# Nanobody mutations against Thermus 50S ribosomal protein L7

This site on 50S ribosomal protein L7 from Thermus posed a mixed chemical problem. Leucines and prolines lay among charged side chains and glycine-containing loops, so a binder had to cover nonpolar surface while compensating any polar groups it shielded from water. All structures and binding effects below came from model predictions, and experiments might show something different.

Target sequence: MAKHVPIRMCVACRKRRPKGELLRILLMPEGFRLDPTGKLPGRGAYVCPDNPECWTEKKLRRFAGARARALSEALVTLLGGTDGQNTHLPAG

Starting nanobody (VHH) sequence: QLQLVESGGGLVQAGGSMRLSCAASRNIDYYLVGWHRQAPGKQRELVAKILGRFPFYADSVKGRFTISRDNTKNTVYLQMNSLKVEDTAVYYCAATDANSTKTYWGQGTQVTVSS

Here is the predicted structure of the unmutated complex.
Amino acid sequence: MAKHVPIRMCVACRKRRPKGELLRILLMPEGFRLDPTGKLPGRGAYVCPDNPECWTEKKLRRFAGARARALSEALVTLLGGTDGQNTHLPAG
Amino acid sequence: QLQLVESGGGLVQAGGSMRLSCAASRNIDYYLVGWHRQAPGKQRELVAKILGRFPFYADSVKGRFTISRDNTKNTVYLQMNSLKVEDTAVYYCAATDANSTKTYWGQGTQVTVSS
Repeated sequence: MAKHVPIRMCVACRKRRPKGELLRILLMPEGFRLDPTGKLPGRGAYVCPDNPECWTEKKLRRFAGARARALSEALVTLLGGTDGQNTHLPAG
Repeated sequence: QLQLVESGGGLVQAGGSMRLSCAASRNIDYYLVGWHRQAPGKQRELVAKILGRFPFYADSVKGRFTISRDNTKNTVYLQMNSLKVEDTAVYYCAATDANSTKTYWGQGTQVTVSS
């Protein structure tokens, strides 16, 4: 039984967490791809899927540059919202 | 286009259990898939969602409901235990592509919890 779990750092808050607890992101020249399976080829970065402060444009800018706003909006749309529709932003 | 078909709803006594299924017409491995519910006269609310291996639950169902997926069947399940009358609603499956804003909805399945 293996007790070793790969550890990765969230690009937004810089906390270290087990890889399986983080959402993988592939950054591309003109965009990004969210990889919830962790199986897409390429070098990935990781973000907390359970902390809205990690989805802000400001926290993502160093990682994503010009794509930070679009990435922030995608993460908020995908991971936020509990009001019966995915049209609301989380408080924060 | 992605099609979602819910099944498993019906009538159950309070305290009972029920399992809902959401079958997708194609691979949903990198979709955010969730269950929402709408009771008469109320707004539709999120119940549970799963992204990859990460489940999220509304506070009202934590500890009682479990969302899971079977990737070999392109199917997501909602196991509902310790059901209460207030869980009575139409339950909808929804899937959102992680890389777009497109959300696909199923037709809904009625869950009725009687005392």

Residues were numbered sequentially along each chain, without an antibody numbering scheme. Each step made one mutation in the binder and was compared with the parent sequence, the best design up to that point.

## 1. G52→D

G52→D in CDR2 was a predicted gain and entered the parent sequence. The glycine had only grazed target P36, whereas aspartate rested against both P36 and T37. The pose shifted: binder Y30 formed a hydrogen bond to target D35, and binder R53 to the backbone of target G20, while some packing elsewhere disappeared. The benefit may have come from this repositioning as much as from the side chain itself.

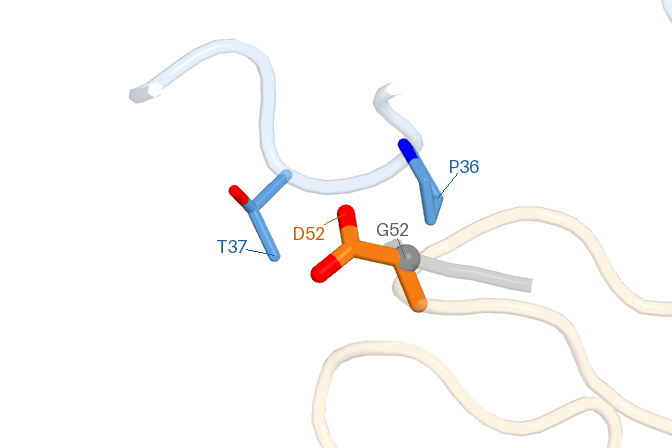
G52→D with target P36 and T37, showing the old side chain in gray, the new one in orange and target residues in blue. Throughout, dashed lines are the polar contacts of just the one model drawn; a bond that most other predictions lack is treated as absent in the text.

## 2. T101→L

With T101→L in CDR3, the nanobody was predicted to bind better, and the mutation was kept. Threonine had made no lasting contact, but leucine reached A74 and L78 on a target helix, and binder T96 also settled against target L78. The longer, nonpolar side chain probably helped by burying more of this hydrophobic helix face.

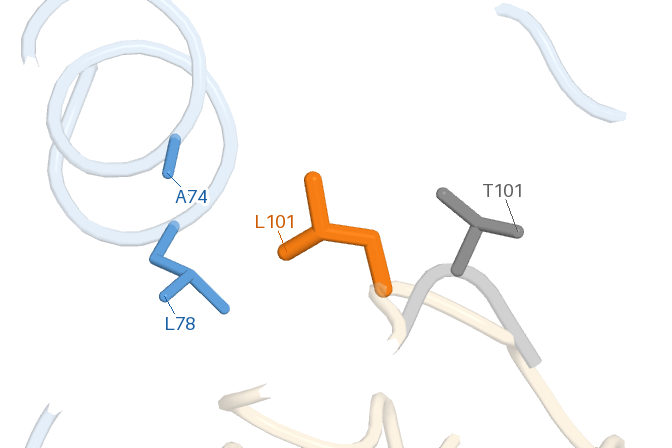
T101→L with target A74 and L78.

## 3. D29→R

D29→R in CDR1 came out behind in the prediction and was dropped. Both residues lay against target T37, but arginine brought a positive charge near target K39, and binder Y30 lost its hydrogen bond to target D35. Repulsion between the like charges was a plausible cause.

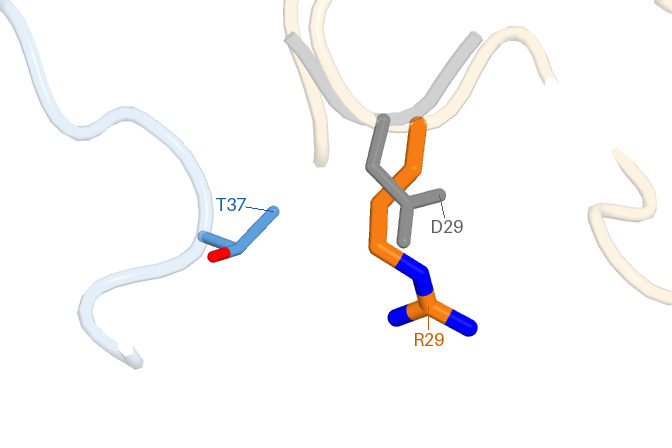
D29→R beside target T37.

## 4. K49→I

K49→I in CDR2 produced a large predicted loss, so lysine stayed. It had donated hydrogen bonds to the backbone of target L78 and G80, where the helix gave way to a loop. Isoleucine found no stable contact, the pose moved, and CDR1 lost interactions with target D35, P36 and T37. A helix end exposes carbonyl oxygens, which likely suited a long, positively charged donor far better than a branched hydrocarbon.

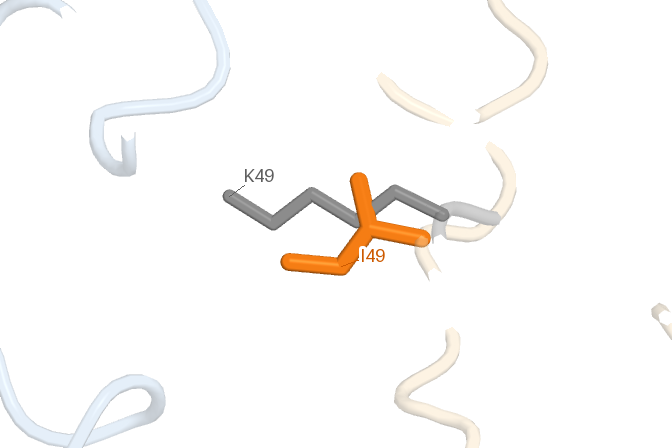
K49→I with the old binder overlaid on the new pose and no target residue near enough to draw.

## 5. A98→L

A98→L in CDR3 left predicted binding about the same and was not adopted. Alanine had skimmed target L34 and L78; leucine packed against both and against target P36, while binder D52 lost touch with target T37. Extra hydrophobic contact here brought no net advantage.

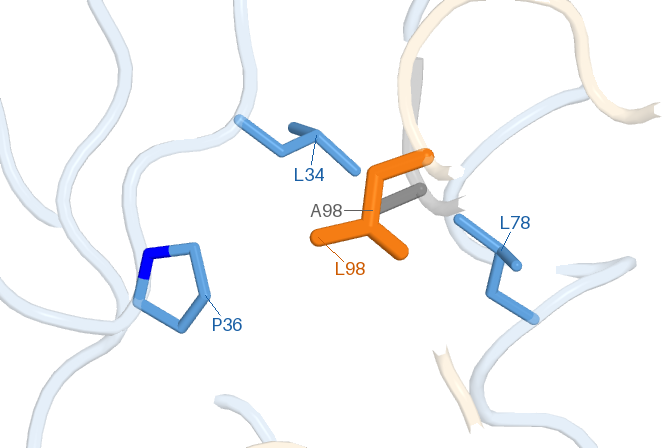
A98→L among target L34, P36 and L78.

## 6. F56→Y

F56→Y in CDR2 was predicted to stabilize the complex and was carried forward. Phenylalanine had brushed target L79, whereas tyrosine lay against target G81, whose lack of a side chain allows close approach. Target Q85 gained a hydrogen bond from binder T96 and contact with binder W105, although T96 left target L78 and binder Y30 lost its bond to target D35. A better fit along the loop after the helix may have outweighed those losses.

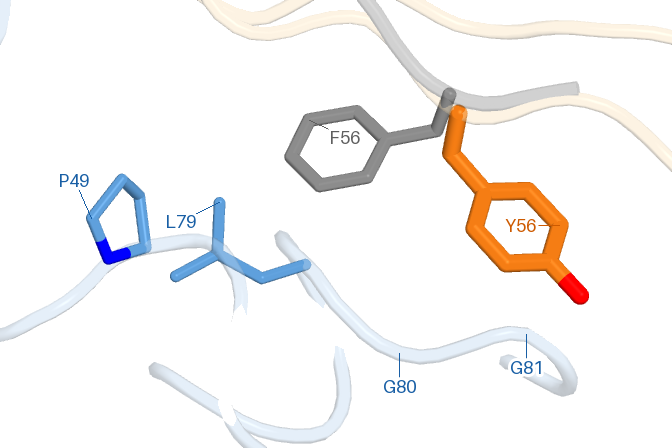
F56→Y with target P49, L79, G80 and G81.

## 7. L32→P

By the model, L32→P in CDR1 made the nanobody less likely to bind, and it was set aside. Proline still touched target L78, as leucine had. Neighbouring contacts were rearranged, however: among other changes, binder K49 lost its bond to the backbone of target L78, and binder L51 left target L23. Proline restricts the backbone and lacks an amide hydrogen, so it may have disturbed how nearby residues were presented.

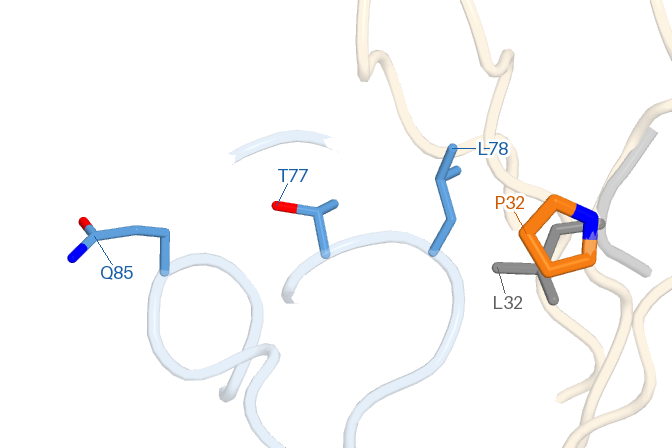
L32→P with target T77, L78 and Q85.

## 8. Y56→L

Y56→L in CDR2 came out about level in the prediction, and the parent sequence retained tyrosine. Leucine preserved the contact with target G81, though binder W105 no longer met target Q85. This suggested that reaching G81 mattered more than having a ring or a hydroxyl.

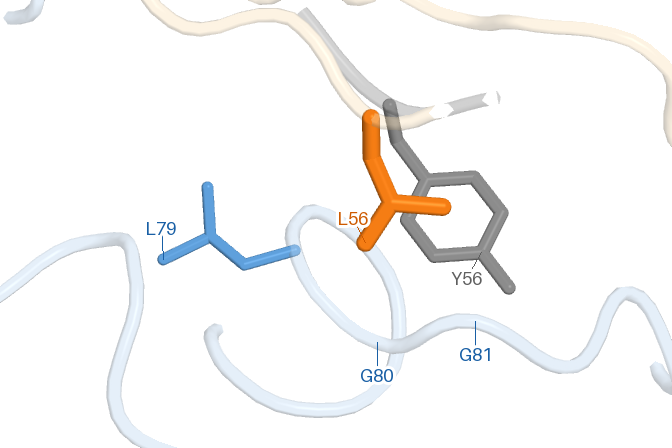
Y56→L beside target L79, G80 and G81.

## 9. F54→N

F54→N in CDR2 was predicted to destabilize the complex and was not kept. The ring had covered target E21, L22, L23 and P49; asparagine touched E21 and hydrogen-bonded to the backbone of target G20. In the altered pose, binder framework residue H36 engaged target T82, but binder K49 lost its bonds to the target backbone. The new polar contacts apparently could not replace those bonds and the broad aromatic packing.

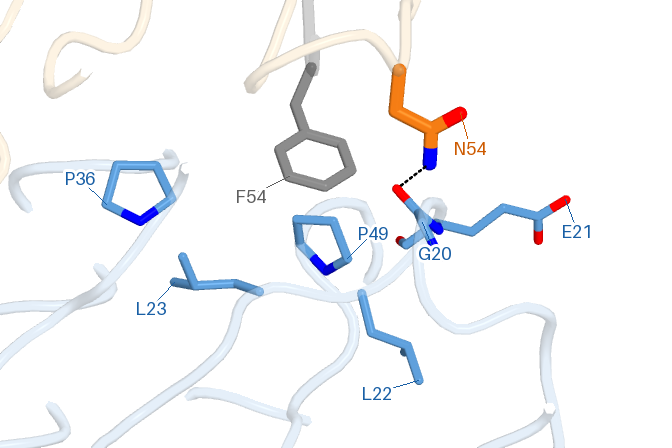
F54→N with target G20, E21, L22, L23, P36 and P49.

## 10. N99→Q

The prediction was essentially unchanged by N99→Q in CDR3, so asparagine remained. It had leaned on target R33 and hydrogen-bonded to the backbone of target L34, while the longer glutamine made only glancing contact with R33. These interactions with the target strand seemed dispensable.

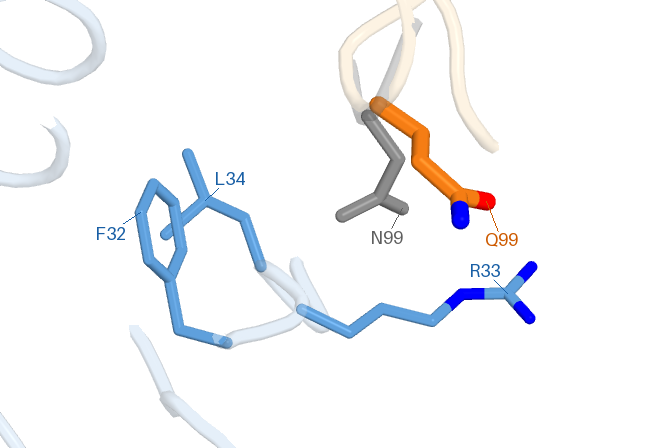
N99→Q near target F32, R33 and L34.

## 11. T96→I

T96→I in CDR3 gave neither a predicted gain nor a loss and was not carried forward. Threonine's hydrogen bond to target Q85 gave way to isoleucine packing against target L78, and binder W105 also parted from Q85. The polar and nonpolar arrangements appeared to be worth about the same.

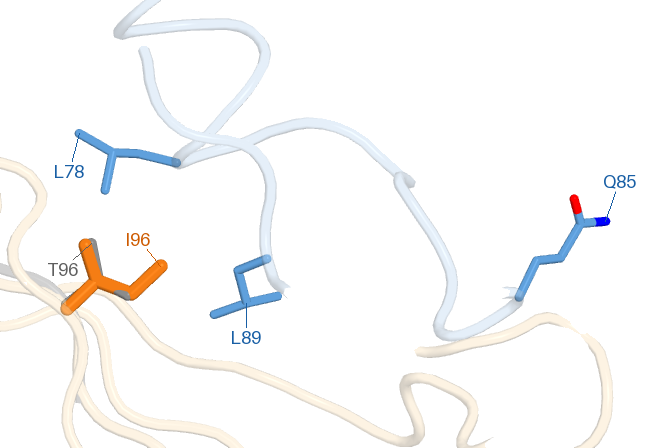
T96→I with target L78, Q85 and L89.

## 12. L51→N

After L51→N in CDR2, the nanobody was predicted to bind far worse, and leucine was retained. Leucine had sat against target L23 and P36, whereas asparagine hydrogen-bonded to the backbone of target L22. The binder shifted, gaining a salt bridge from its D29 to target K39 but losing the contacts of its Y30 with target P36 and T37. An amide is costly to strip of water and was probably a poor match for this nonpolar patch.

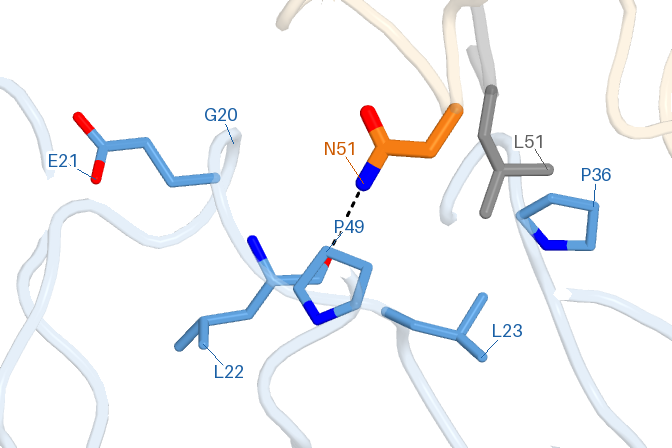
L51→N with the old binder overlaid on the new pose, alongside target G20 to L23, P36 and P49.

## 13. Y30→R

Y30→R in CDR1 was roughly neutral in the prediction, leaving the parent sequence as it was. Tyrosine had contacted target P36, T37 and L40, with a hydrogen bond to T37. Arginine scarcely reached P36 and T37, and binder D29 also slipped off target T37. The contacts did not explain why these losses were tolerated.

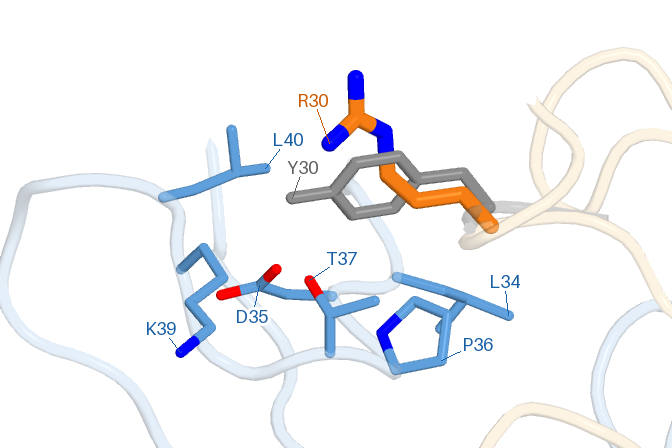
Y30→R with target L34, D35, P36, T37, K39 and L40.

## 14. L51→F

L51→F in CDR2 was a predicted loss and was discarded. Phenylalanine kept leucine's contacts with target L23 and P36 and added L34, L78 and L79. Although new hydrogen bonds appeared elsewhere, binder K49 and N99 lost theirs to the backbone of target L78 and L34, respectively. The ring may have been too bulky to fit without displacing its neighbours. Together with step 12, this pointed to a need for both nonpolar character and moderate size.

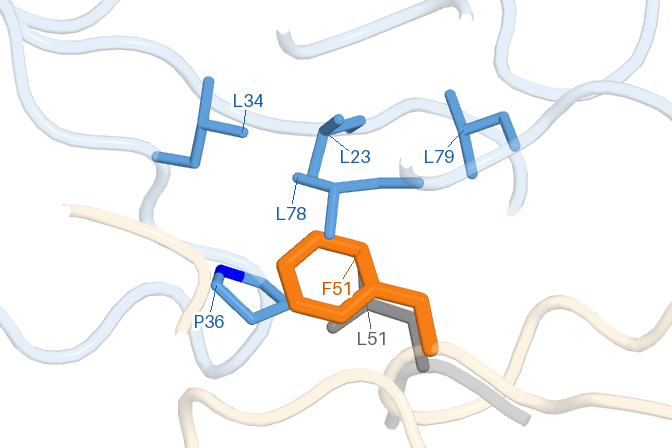
L51→F among target L23, L34, P36, L78 and L79.

## 15. L32→T

L32→T in CDR1 came out ahead in the prediction and joined the parent sequence. Threonine maintained the packing against target L78 and added a hydrogen bond to its backbone, which neither a leucine nor a proline side chain could offer. Among the accompanying changes, binder K49 gave up its own bond to target L78, and binder L51 reached target L79. Satisfying a backbone group while preserving nonpolar contact likely accounted for the gain.

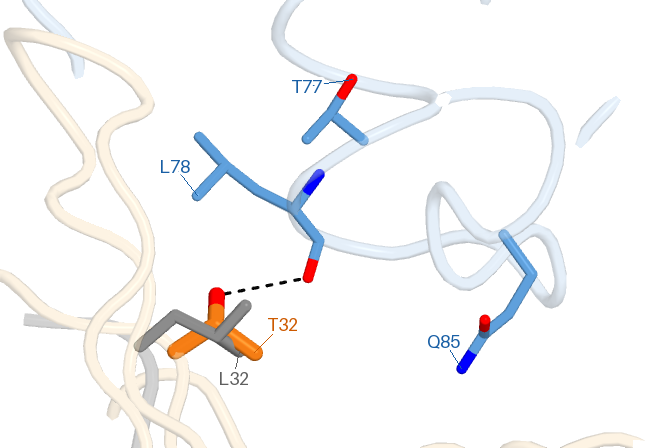
L32→T with target T77, L78 and Q85.

## 16. K49→F

K49→F in CDR2 made binding far less likely, by the model, and was rejected. In the parent sequence, lysine hydrogen-bonded to the backbone of target T77 and G80 and lay against target L79. The mutant could not be placed reliably on the target, so its contacts were unknown. The result agreed with step 4 in suggesting that a hydrophobic side chain could not stand in for lysine's charged donor group.

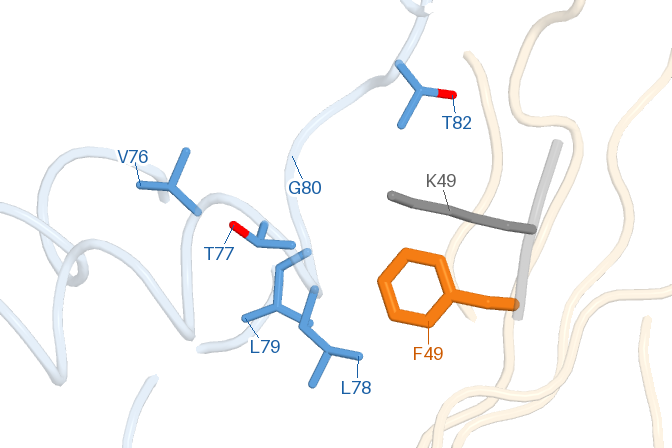
K49→F with target V76, T77, L78, L79, G80 and T82.

## 17. F54→L

F54→L in CDR2 fell far behind in the prediction, and phenylalanine stayed. Leucine held on to target L23 and P49 but lost the ring's contacts with target E21 and L22, while binder D52 regained target T37. Hydrophobicity alone seemed insufficient, and the ring's broad, flat face probably mattered. The contacts did not settle why leucine incurred a larger predicted penalty than asparagine had in an earlier parent sequence.

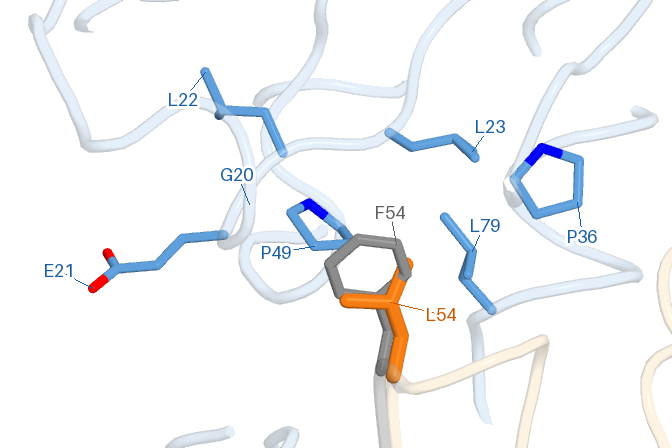
F54→L with target G20 to L23, P36, P49 and L79.

## The best design and what the target favored

The best design of the series came from step 15 and carried G52→D, T101→L, F56→Y and L32→T. It was predicted to bind far better than the start, with a confidently modelled interface.

Final sequence: QLQLVESGGGLVQAGGSMRLSCAASRNIDYYTVGWHRQAPGKQRELVAKILDRFPYYADSVKGRFTISRDNTKNTVYLQMNSLKVEDTAVYYCAATDANSLKTYWGQGTQVTVSS

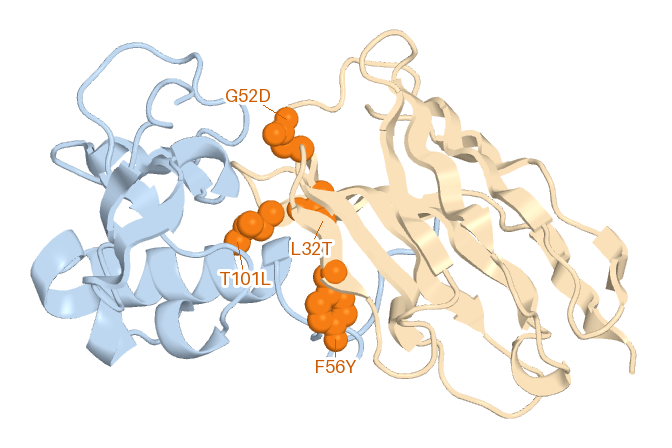
The whole final complex, with the target in pale blue, the binder in pale orange and side chains that differ from the start as orange spheres.

The predictions favored an interface centred on the binder's CDR2. K49 supplied a charged hydrogen-bond donor to the backbone at the end of the target helix. Binder L51 provided a medium-sized nonpolar side chain against target P36 and L79, and binder F54 spread an aromatic ring across target E21, L22, L23 and P49.

Around that core, the model preferred threonine at binder position 32, both touching and hydrogen-bonding to target L78, and leucine at 101, covering target A74 and L78. It also favored aspartate over glycine at 52, beside target P36, and a side chain at 56 that reached target G81, whether tyrosine or leucine. Binder positions 30, 96, 98 and 99 each tolerated the one substitution tried.

In the binder, the predictions disfavored hydrophobic replacements for K49, a polar or bulkier residue at 51, loss of the ring at 54, proline at 32, and a positive charge at 29 near target K39.